# Design review: an antibody Fv against a Dictyobacter DUF2795 protein

A proline in a surface loop is the landmark of this site on the DUF2795 domain-containing protein from Dictyobacter. The starting antibody Fv surrounds it with a tryptophan, a tyrosine and a leucine. All structures and outcomes described here are computed predictions, untested by experiment.

Target sequence: MAKAESVNIDQYLQGLKFPVQREELVNHARKQGADEQTCRQLNQLPNLHYRTINEVNRDWQQSWDDNKASRN

Starting Fv: VH: QVQLVQSGGEVKKPGASVKVSCKASGYTFTDSLISWVRQAPGQGLEWMGWINPDTGSTNYEQKFQGRVTMTTDTSTGTAYMELRSLTSDDTAVYYCARYRLSTEEEPYISAMDVWGQGTTVTVSS VL: DIQLTQSPDSLAVSLGERATINCKSSQSLYYSDGGKNDLAWYQQKPGQPPKLLIYWASTRASGVPDRFSGSGSGTDFTLTISSLQAEDVAVYYCQQTYKIPFTFGGGTKVDIK

Computed backbone of the complex, before any changes:
Amino acid sequence: MAKAESVNIDQYLQGLKFPVQREELVNHARKQGADEQTCRQLNQLPNLHYRTINEVNRDWQQSWDDNKASRN
Amino acid sequence: QVQLVQSGGEVKKPGASVKVSCKASGYTFTDSLISWVRQAPGQGLEWMGWINPDTGSTNYEQKFQGRVTMTTDTSTGTAYMELRSLTSDDTAVYYCARYRLSTEEEPYISAMDVWGQGTTVTVSS
Amino acid sequence: DIQLTQSPDSLAVSLGERATINCKSSQSLYYSDGGKNDLAWYQQKPGQPPKLLIYWASTRASGVPDRFSGSGSGTDFTLTISSLQAEDVAVYYCQQTYKIPFTFGGGTKVDIK
């Protein structure tokens, strides 16, 4: 299965301190200019809190891959 | 020197509320979470929740949802925990403790590294 | 929620002898990013707040004597006091910081025999 390229959210996570709750993550991303769709997708991530930026990006990539697969 | 200094002990009647203060010094207040932990007489430690002084965000342990409010005043570096609708089961020593936040440039310590001296709350009829 | 079970509930150890305290978690505390276990150990002497001894299962906090060591990974953890001293009489608690709520073990009381 070819790996789909996700929307890059790194710019929206700059300055974020950890651990962070999902609500705080979404609010931070909104302040950094993420659009409503990106914020909605971040709010659907599976964990209620995150310990590192790698953990956020891992769940984001998985969420993106799942959404892409279901649309096809 | 990093220090958390709590308000003095209190005696309350059932049904009342208590608000405990925790004044932080020696570090940048918004670089750490403040956790609240209690200990009933002769019992172990019970995590109540935390507040992020930078964002105002709180996370409360389920058994305290609806009865606890955690706040901060960043201008004084002080955290507050208010527990409402007290019963005798709430008789305990209440501690605040620092849990450091981290960025990519600093290693985090996944623990409560500095503790307040504790505040005894006694609930008696 | 993650439950931590400490054993024993209490132990008495002669001065200069080894004390061993166990903590078992209902779930793995191993976090693959960084290769860390999110388990801490605290010492609480009578009338005092808890004091951090060990974090990441095996890292001594600043100022903690070498006789205190932590070991273990995943679900099984141990605090060892290699040569018990009089000032080590206390209750010892493990705590997981892997997942909210951050739960504590029930405590282990260490006394001098």

Binder residues are labelled heavy or light, and numbering runs sequentially along each chain, not by an antibody scheme. Heavy W50, Y99 and L101 meet the proline, target P19, while heavy D31 forms a salt bridge with target K17 and CDR-H2 reaches target Q21 and E24. The light chain covers a second stretch, from target H49 to R58. Each variant is built on and compared with the parent, meaning the best design so far.

## 1. Heavy S102I

Replacing heavy S102 in CDR-H3 with isoleucine lowers predicted affinity. The serine makes a backbone-to-backbone hydrogen bond with target F18, whereas the variant cannot be placed reliably on the target. A bulkier, branched side chain may hinder the close approach that the two backbones need. The starting design remains the parent.

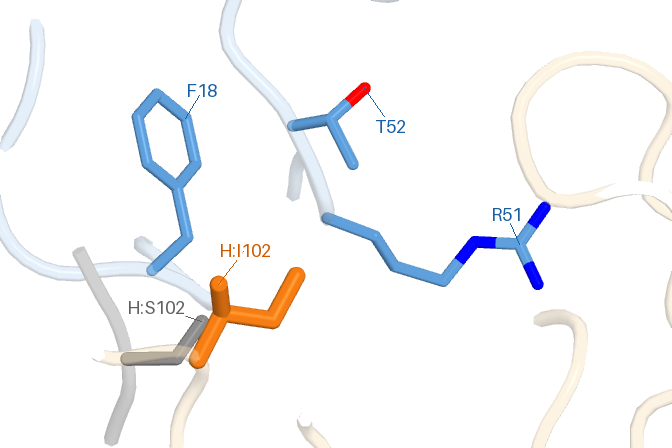
Heavy S102I beside target F18, R51 and T52, with the old side chain gray, the new one orange and target residues blue. Throughout, dashed lines are the polar contacts of just the one model drawn; a bond that most other predictions lack is treated as absent in the text.

## 2. Heavy T55F

With heavy T55F in CDR-H2, predicted affinity is higher. The threonine touches and hydrogen-bonds to target E24. Phenylalanine gives up that bond but lies along the target helix, across E24, N27 and H28. Nearby, heavy S57 switches its hydrogen bond from target Q21 to E24, and heavy N52 loses its own to E24. The ring's broader coverage probably outweighs the polar losses, and this variant becomes the parent.

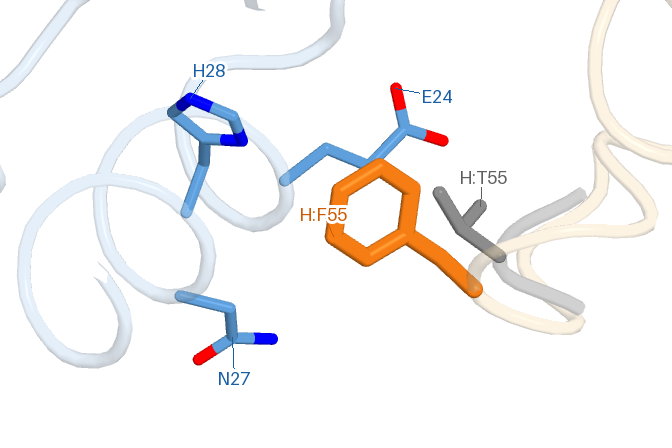
Heavy T55F with target E24, N27 and H28.

## 3. Heavy R100K

Heavy R100K in CDR-H3 leaves predicted affinity about the same. The arginine only grazes target F18, and the lysine has no lasting contact with the target. Keeping a positive charge at so marginal a position seems to disturb little. The parent retains arginine.

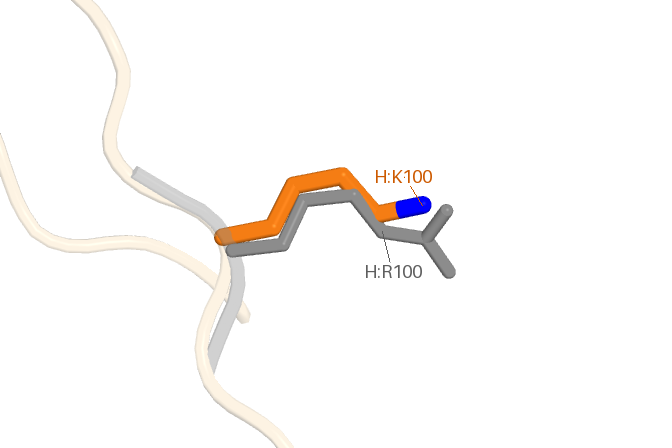
Heavy R100K, with no target residue near enough to draw.

## 4. Heavy D54I, S57P and S102W

Combining heavy D54I and S57P in CDR-H2 with heavy S102W in CDR-H3 gives much lower predicted affinity. In the parent, heavy D54 brushes target K17, heavy S57 touches and hydrogen-bonds to target E24, and heavy S102 pairs with the backbone of target F18.

The variant's placement is too uncertain to assign contacts. Proline removes a hydroxyl and constrains the loop, isoleucine removes a charge near a lysine, and tryptophan may crowd the backbone pairing. Any of these could contribute, and none is carried forward.

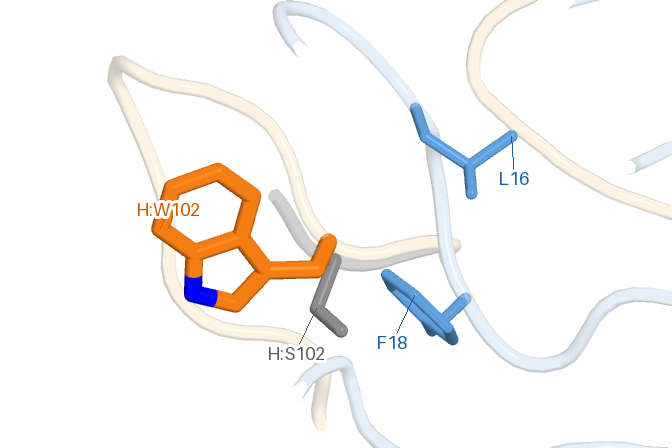
Heavy S102W, laid onto the parent's pose, with target L16 and F18.

## 5. Heavy P53V, F55Y and Y108S

Heavy P53V and F55Y in CDR-H2, together with heavy Y108S in CDR-H3, leave predicted affinity essentially unchanged. Neither residue at heavy 53 engages the target steadily. Heavy Y55 still rests against target E24, but exchanges packing along N27 and H28 for a hydrogen bond to H28. Heavy S108 drops faint contacts with target F18 and R51.

Elsewhere, heavy D54 gains a salt bridge with target K17, and heavy L33 and S102 gain packing against target P19 and F18, respectively. Packing is lost between heavy L101 and target P19, heavy E104 and target I53, and light Y98 and target R51. These shifts may cancel out. The parent stays.

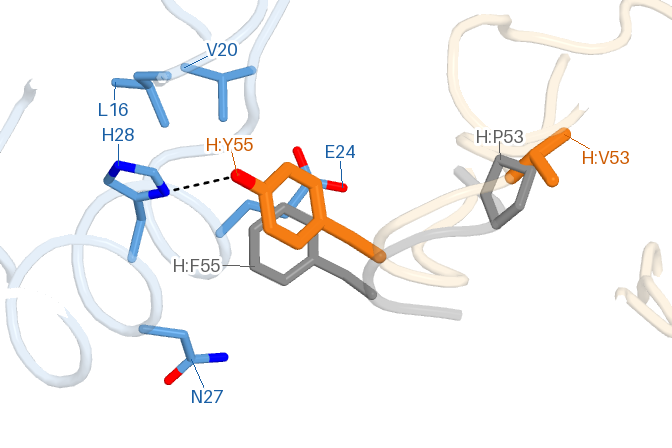
Heavy F55Y and P53V with target L16, V20, E24, N27 and H28.

## 6. Heavy L33I

For heavy L33I in CDR-H1, predicted affinity is lower. Leucine just reaches target P19, while isoleucine keeps no regular contact. The backbone hydrogen bond from heavy T58 to target Q21 also disappears, as does the packing of heavy E104 against target I53. Moving the side-chain branch may alter how the surrounding loops sit. Leucine is retained.

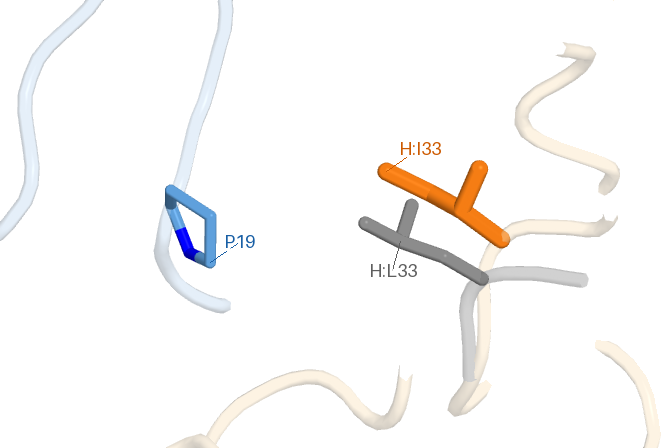
Heavy L33I with target P19.

## 7. Light Y31F

Light Y31F in CDR-L1 makes no appreciable difference to predicted affinity. Both rings lie against target R51, T52 and E55. Removing the hydroxyl costs hydrogen bonds to target T52 and E55, and light D38 loses its salt bridge with target R51. That these losses are tolerated suggests the ring matters more than its hydroxyl. The replacement is not adopted.

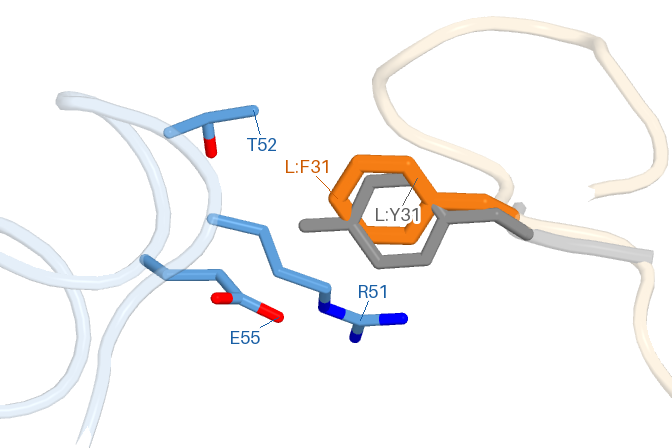
Light Y31F with target R51, T52 and E55.

## 8. Heavy Y99R

Heavy Y99R in CDR-H3 results in lower predicted affinity. Tyrosine sits against target P19, whereas arginine only skims it. Aromatic faces suit a proline ring, and a flexible, charged side chain is probably a poor substitute, even though heavy Y108 gains packing against target F18. The parent keeps tyrosine.

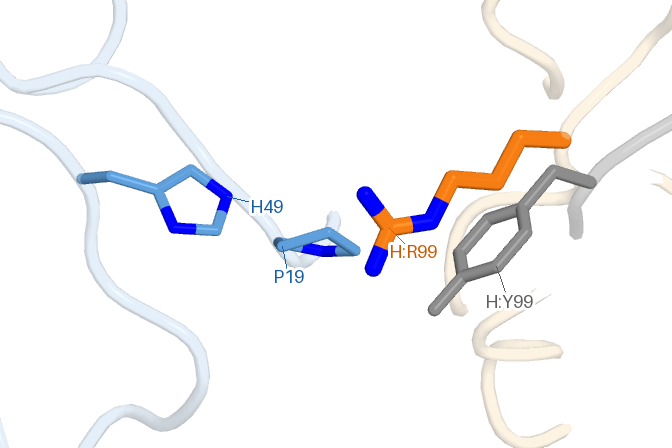
Heavy Y99R with target P19 and H49.

## 9. Heavy F55H

When heavy F55 in CDR-H2 becomes histidine, predicted affinity is much lower. Phenylalanine spans target E24, N27 and H28, but the variant has no dependable bound arrangement to compare. A smaller, more polar ring may suit this helix less well, although that scarcely explains so large a drop when threonine is accommodated here. Phenylalanine stays.

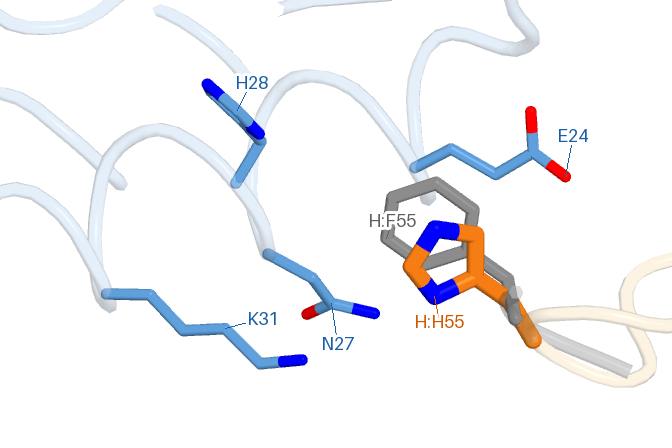
Heavy F55H with target E24, N27, H28 and K31.

## 10. Heavy L101I

Heavy L101I in CDR-H3 sharply lowers predicted affinity. Leucine fits against target K17, F18 and P19, and with isoleucine the position of the Fv becomes uncertain. The two residues share size and hydrophobicity, so shape is the likely cause: branching next to the backbone may spoil the fit or the adjacent backbone pairing. The parent is unchanged.

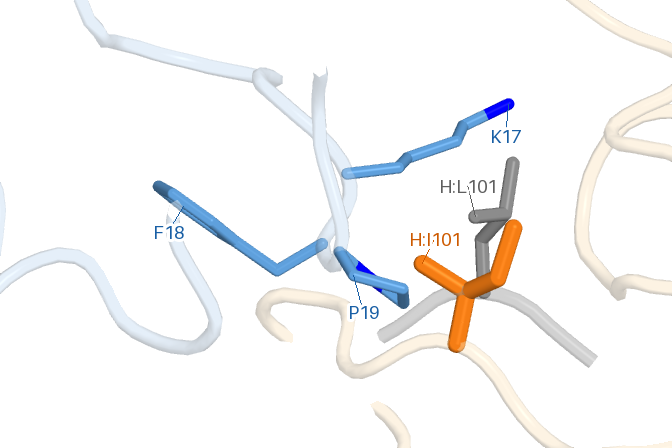
Heavy L101I with target K17, F18 and P19.

## 11. Heavy S102G and Y108S, light Y30F

Heavy S102G and Y108S in CDR-H3, combined with light Y30F in CDR-L1, give higher predicted affinity. Glycine preserves the backbone hydrogen bond with target F18. Heavy S108 keeps the tyrosine's glancing contact with target F18 but not with R51, and light 30 has no steady target contact before or after. Heavy T30 loses a backbone hydrogen bond to target K17, and light Y98 loses packing against target R51.

These contacts do not explain the gain. Glycine might ease the backbone pairing, but its effect is not isolated. All three replacements pass into the new parent.

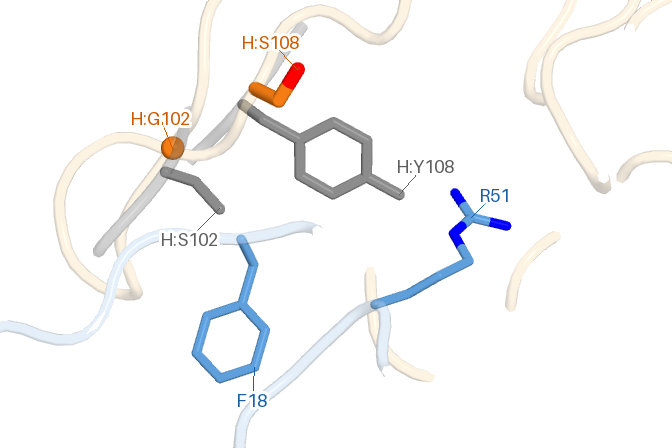
Heavy S102G and Y108S with target F18 and R51.

## 12. Light Y98F

With light Y98F in CDR-L3, predicted affinity holds about level. Either residue hydrogen-bonds to target R51 through its backbone, which is probably why the hydroxyl is dispensable. Heavy F55 also picks up contact with target N27, which the current parent lacks. The variant is not taken forward.

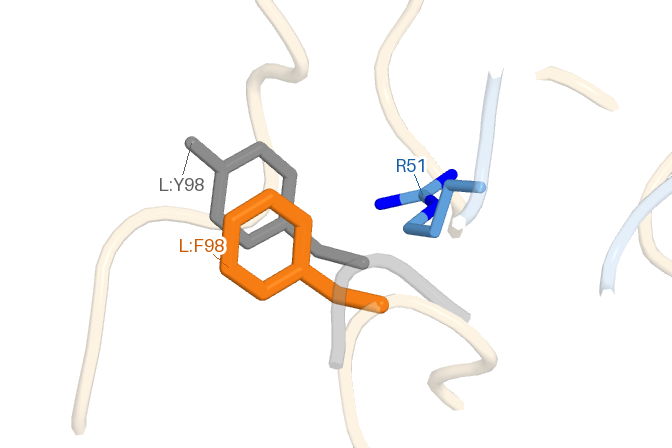
Light Y98F with target R51.

## 13. Heavy N52L and L101M

Pairing heavy N52L in CDR-H2 with heavy L101M in CDR-H3 lowers predicted affinity. Heavy N52 rests against target E24, while its replacement only brushes P19 and Q21. Methionine keeps the contacts of heavy L101 with target K17, F18 and P19. Heavy L33 and S57 gain packing against target P19 and Q21, respectively.

Losing a polar neighbour of target E24 may be the cost, or methionine may fit the loop less snugly. The two effects cannot be separated, and neither replacement is kept.

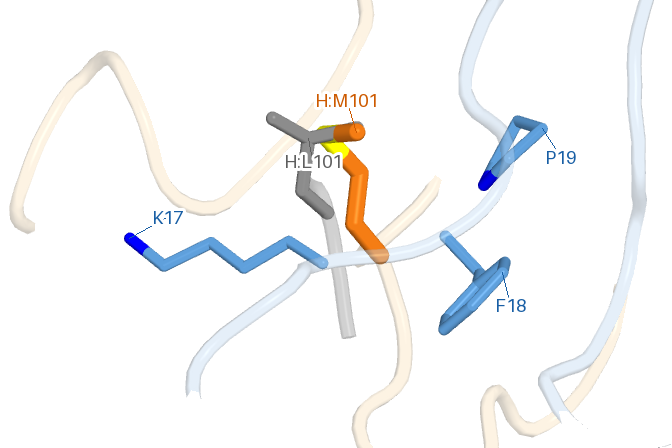
Heavy L101M with target K17, F18 and P19.

## 14. Heavy L33I, N52Q and E104F

Heavy L33I, N52Q and E104F, one in each heavy-chain CDR, yield far lower predicted affinity. Heavy I33 now meets target P19 more fully than leucine does, while heavy Q52 retains only a trace of the contact with target E24. Heavy F104 keeps the glutamate's contact with target I53 and adds L13 and Q14.

The contacts alone do not account for so large a fall. Heavy L33I is unfavorable by itself in an earlier parent and may contribute here, but so may the others. The parent stands.

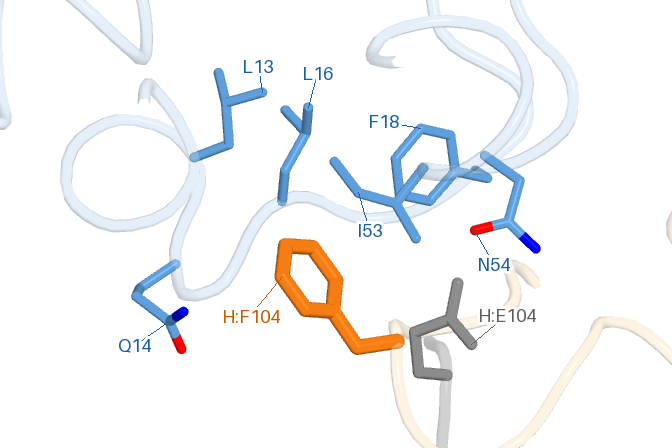
Heavy E104F with target L13, Q14, L16, F18, I53 and N54.

## 15. Heavy S57T and N59M

With heavy S57T and N59M in CDR-H2, predicted affinity is higher. Threonine keeps the serine's packing and hydrogen bond with target E24 and also reaches E23. Methionine settles against target Q21 and H49, which asparagine hardly reaches, and heavy F55 regains target N27. Added nonpolar surface with the hydroxyl preserved plausibly improves the fit, though neither replacement can be credited alone. Both are carried forward.

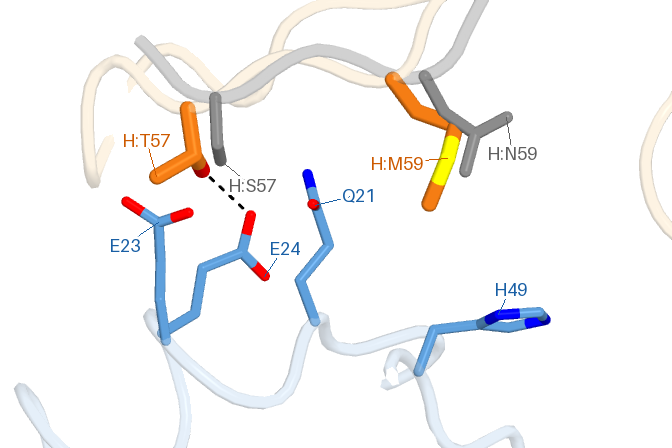
Heavy S57T and N59M with target Q21, E23, E24 and H49.

## The resulting design

Variant 15 is the best overall, carrying heavy T55F, S57T, N59M, S102G and Y108S, and light Y30F. Its predicted affinity is much higher than that of the starting Fv, and its interface is modelled with moderate confidence.

Final Fv: VH: QVQLVQSGGEVKKPGASVKVSCKASGYTFTDSLISWVRQAPGQGLEWMGWINPDFGTTMYEQKFQGRVTMTTDTSTGTAYMELRSLTSDDTAVYYCARYRLGTEEEPSISAMDVWGQGTTVTVSS VL: DIQLTQSPDSLAVSLGERATINCKSSQSLFYSDGGKNDLAWYQQKPGQPPKLLIYWASTRASGVPDRFSGSGSGTDFTLTISSLQAEDVAVYYCQQTYKIPFTFGGGTKVDIK

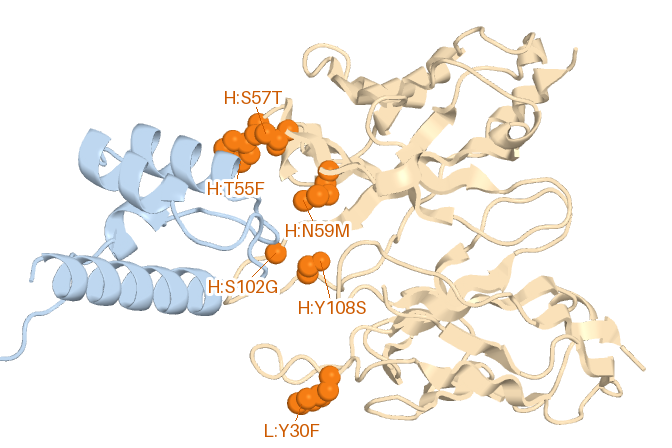
The whole final complex, with the target pale blue, the binder pale orange and side chains that differ from the start as orange spheres.

## What this target wants

The predictions favor a close fit around target K17, F18 and P19: an aromatic ring at heavy 99, leucine at heavy 101, and a small residue at heavy 102 whose backbone pairs with target F18. Heavy W50 and D31 complete this patch, though neither is varied.

Along the target helix, they favor phenylalanine at heavy 55, the only replacement shown to raise predicted affinity by itself; tyrosine appears tolerated in combination. Threonine at heavy 57 and methionine at heavy 59 are favored as a pair, covering target Q21, E23, E24 and H49.

On the light chain, the modelled interface uses a ring at light 31 and the backbone of light 98, with tyrosine or phenylalanine acceptable at either. Light D33 and D38, also never varied, pair with target R58 and R51.

The predictions argue against isoleucine at heavy 33, 101 or 102, arginine at heavy 99 and histidine at heavy 55. Replacing heavy N52 also looks risky, although that evidence comes only from combined replacements. Near the target's proline loop, side-chain shape appears to matter enough that even leucine and isoleucine are not interchangeable.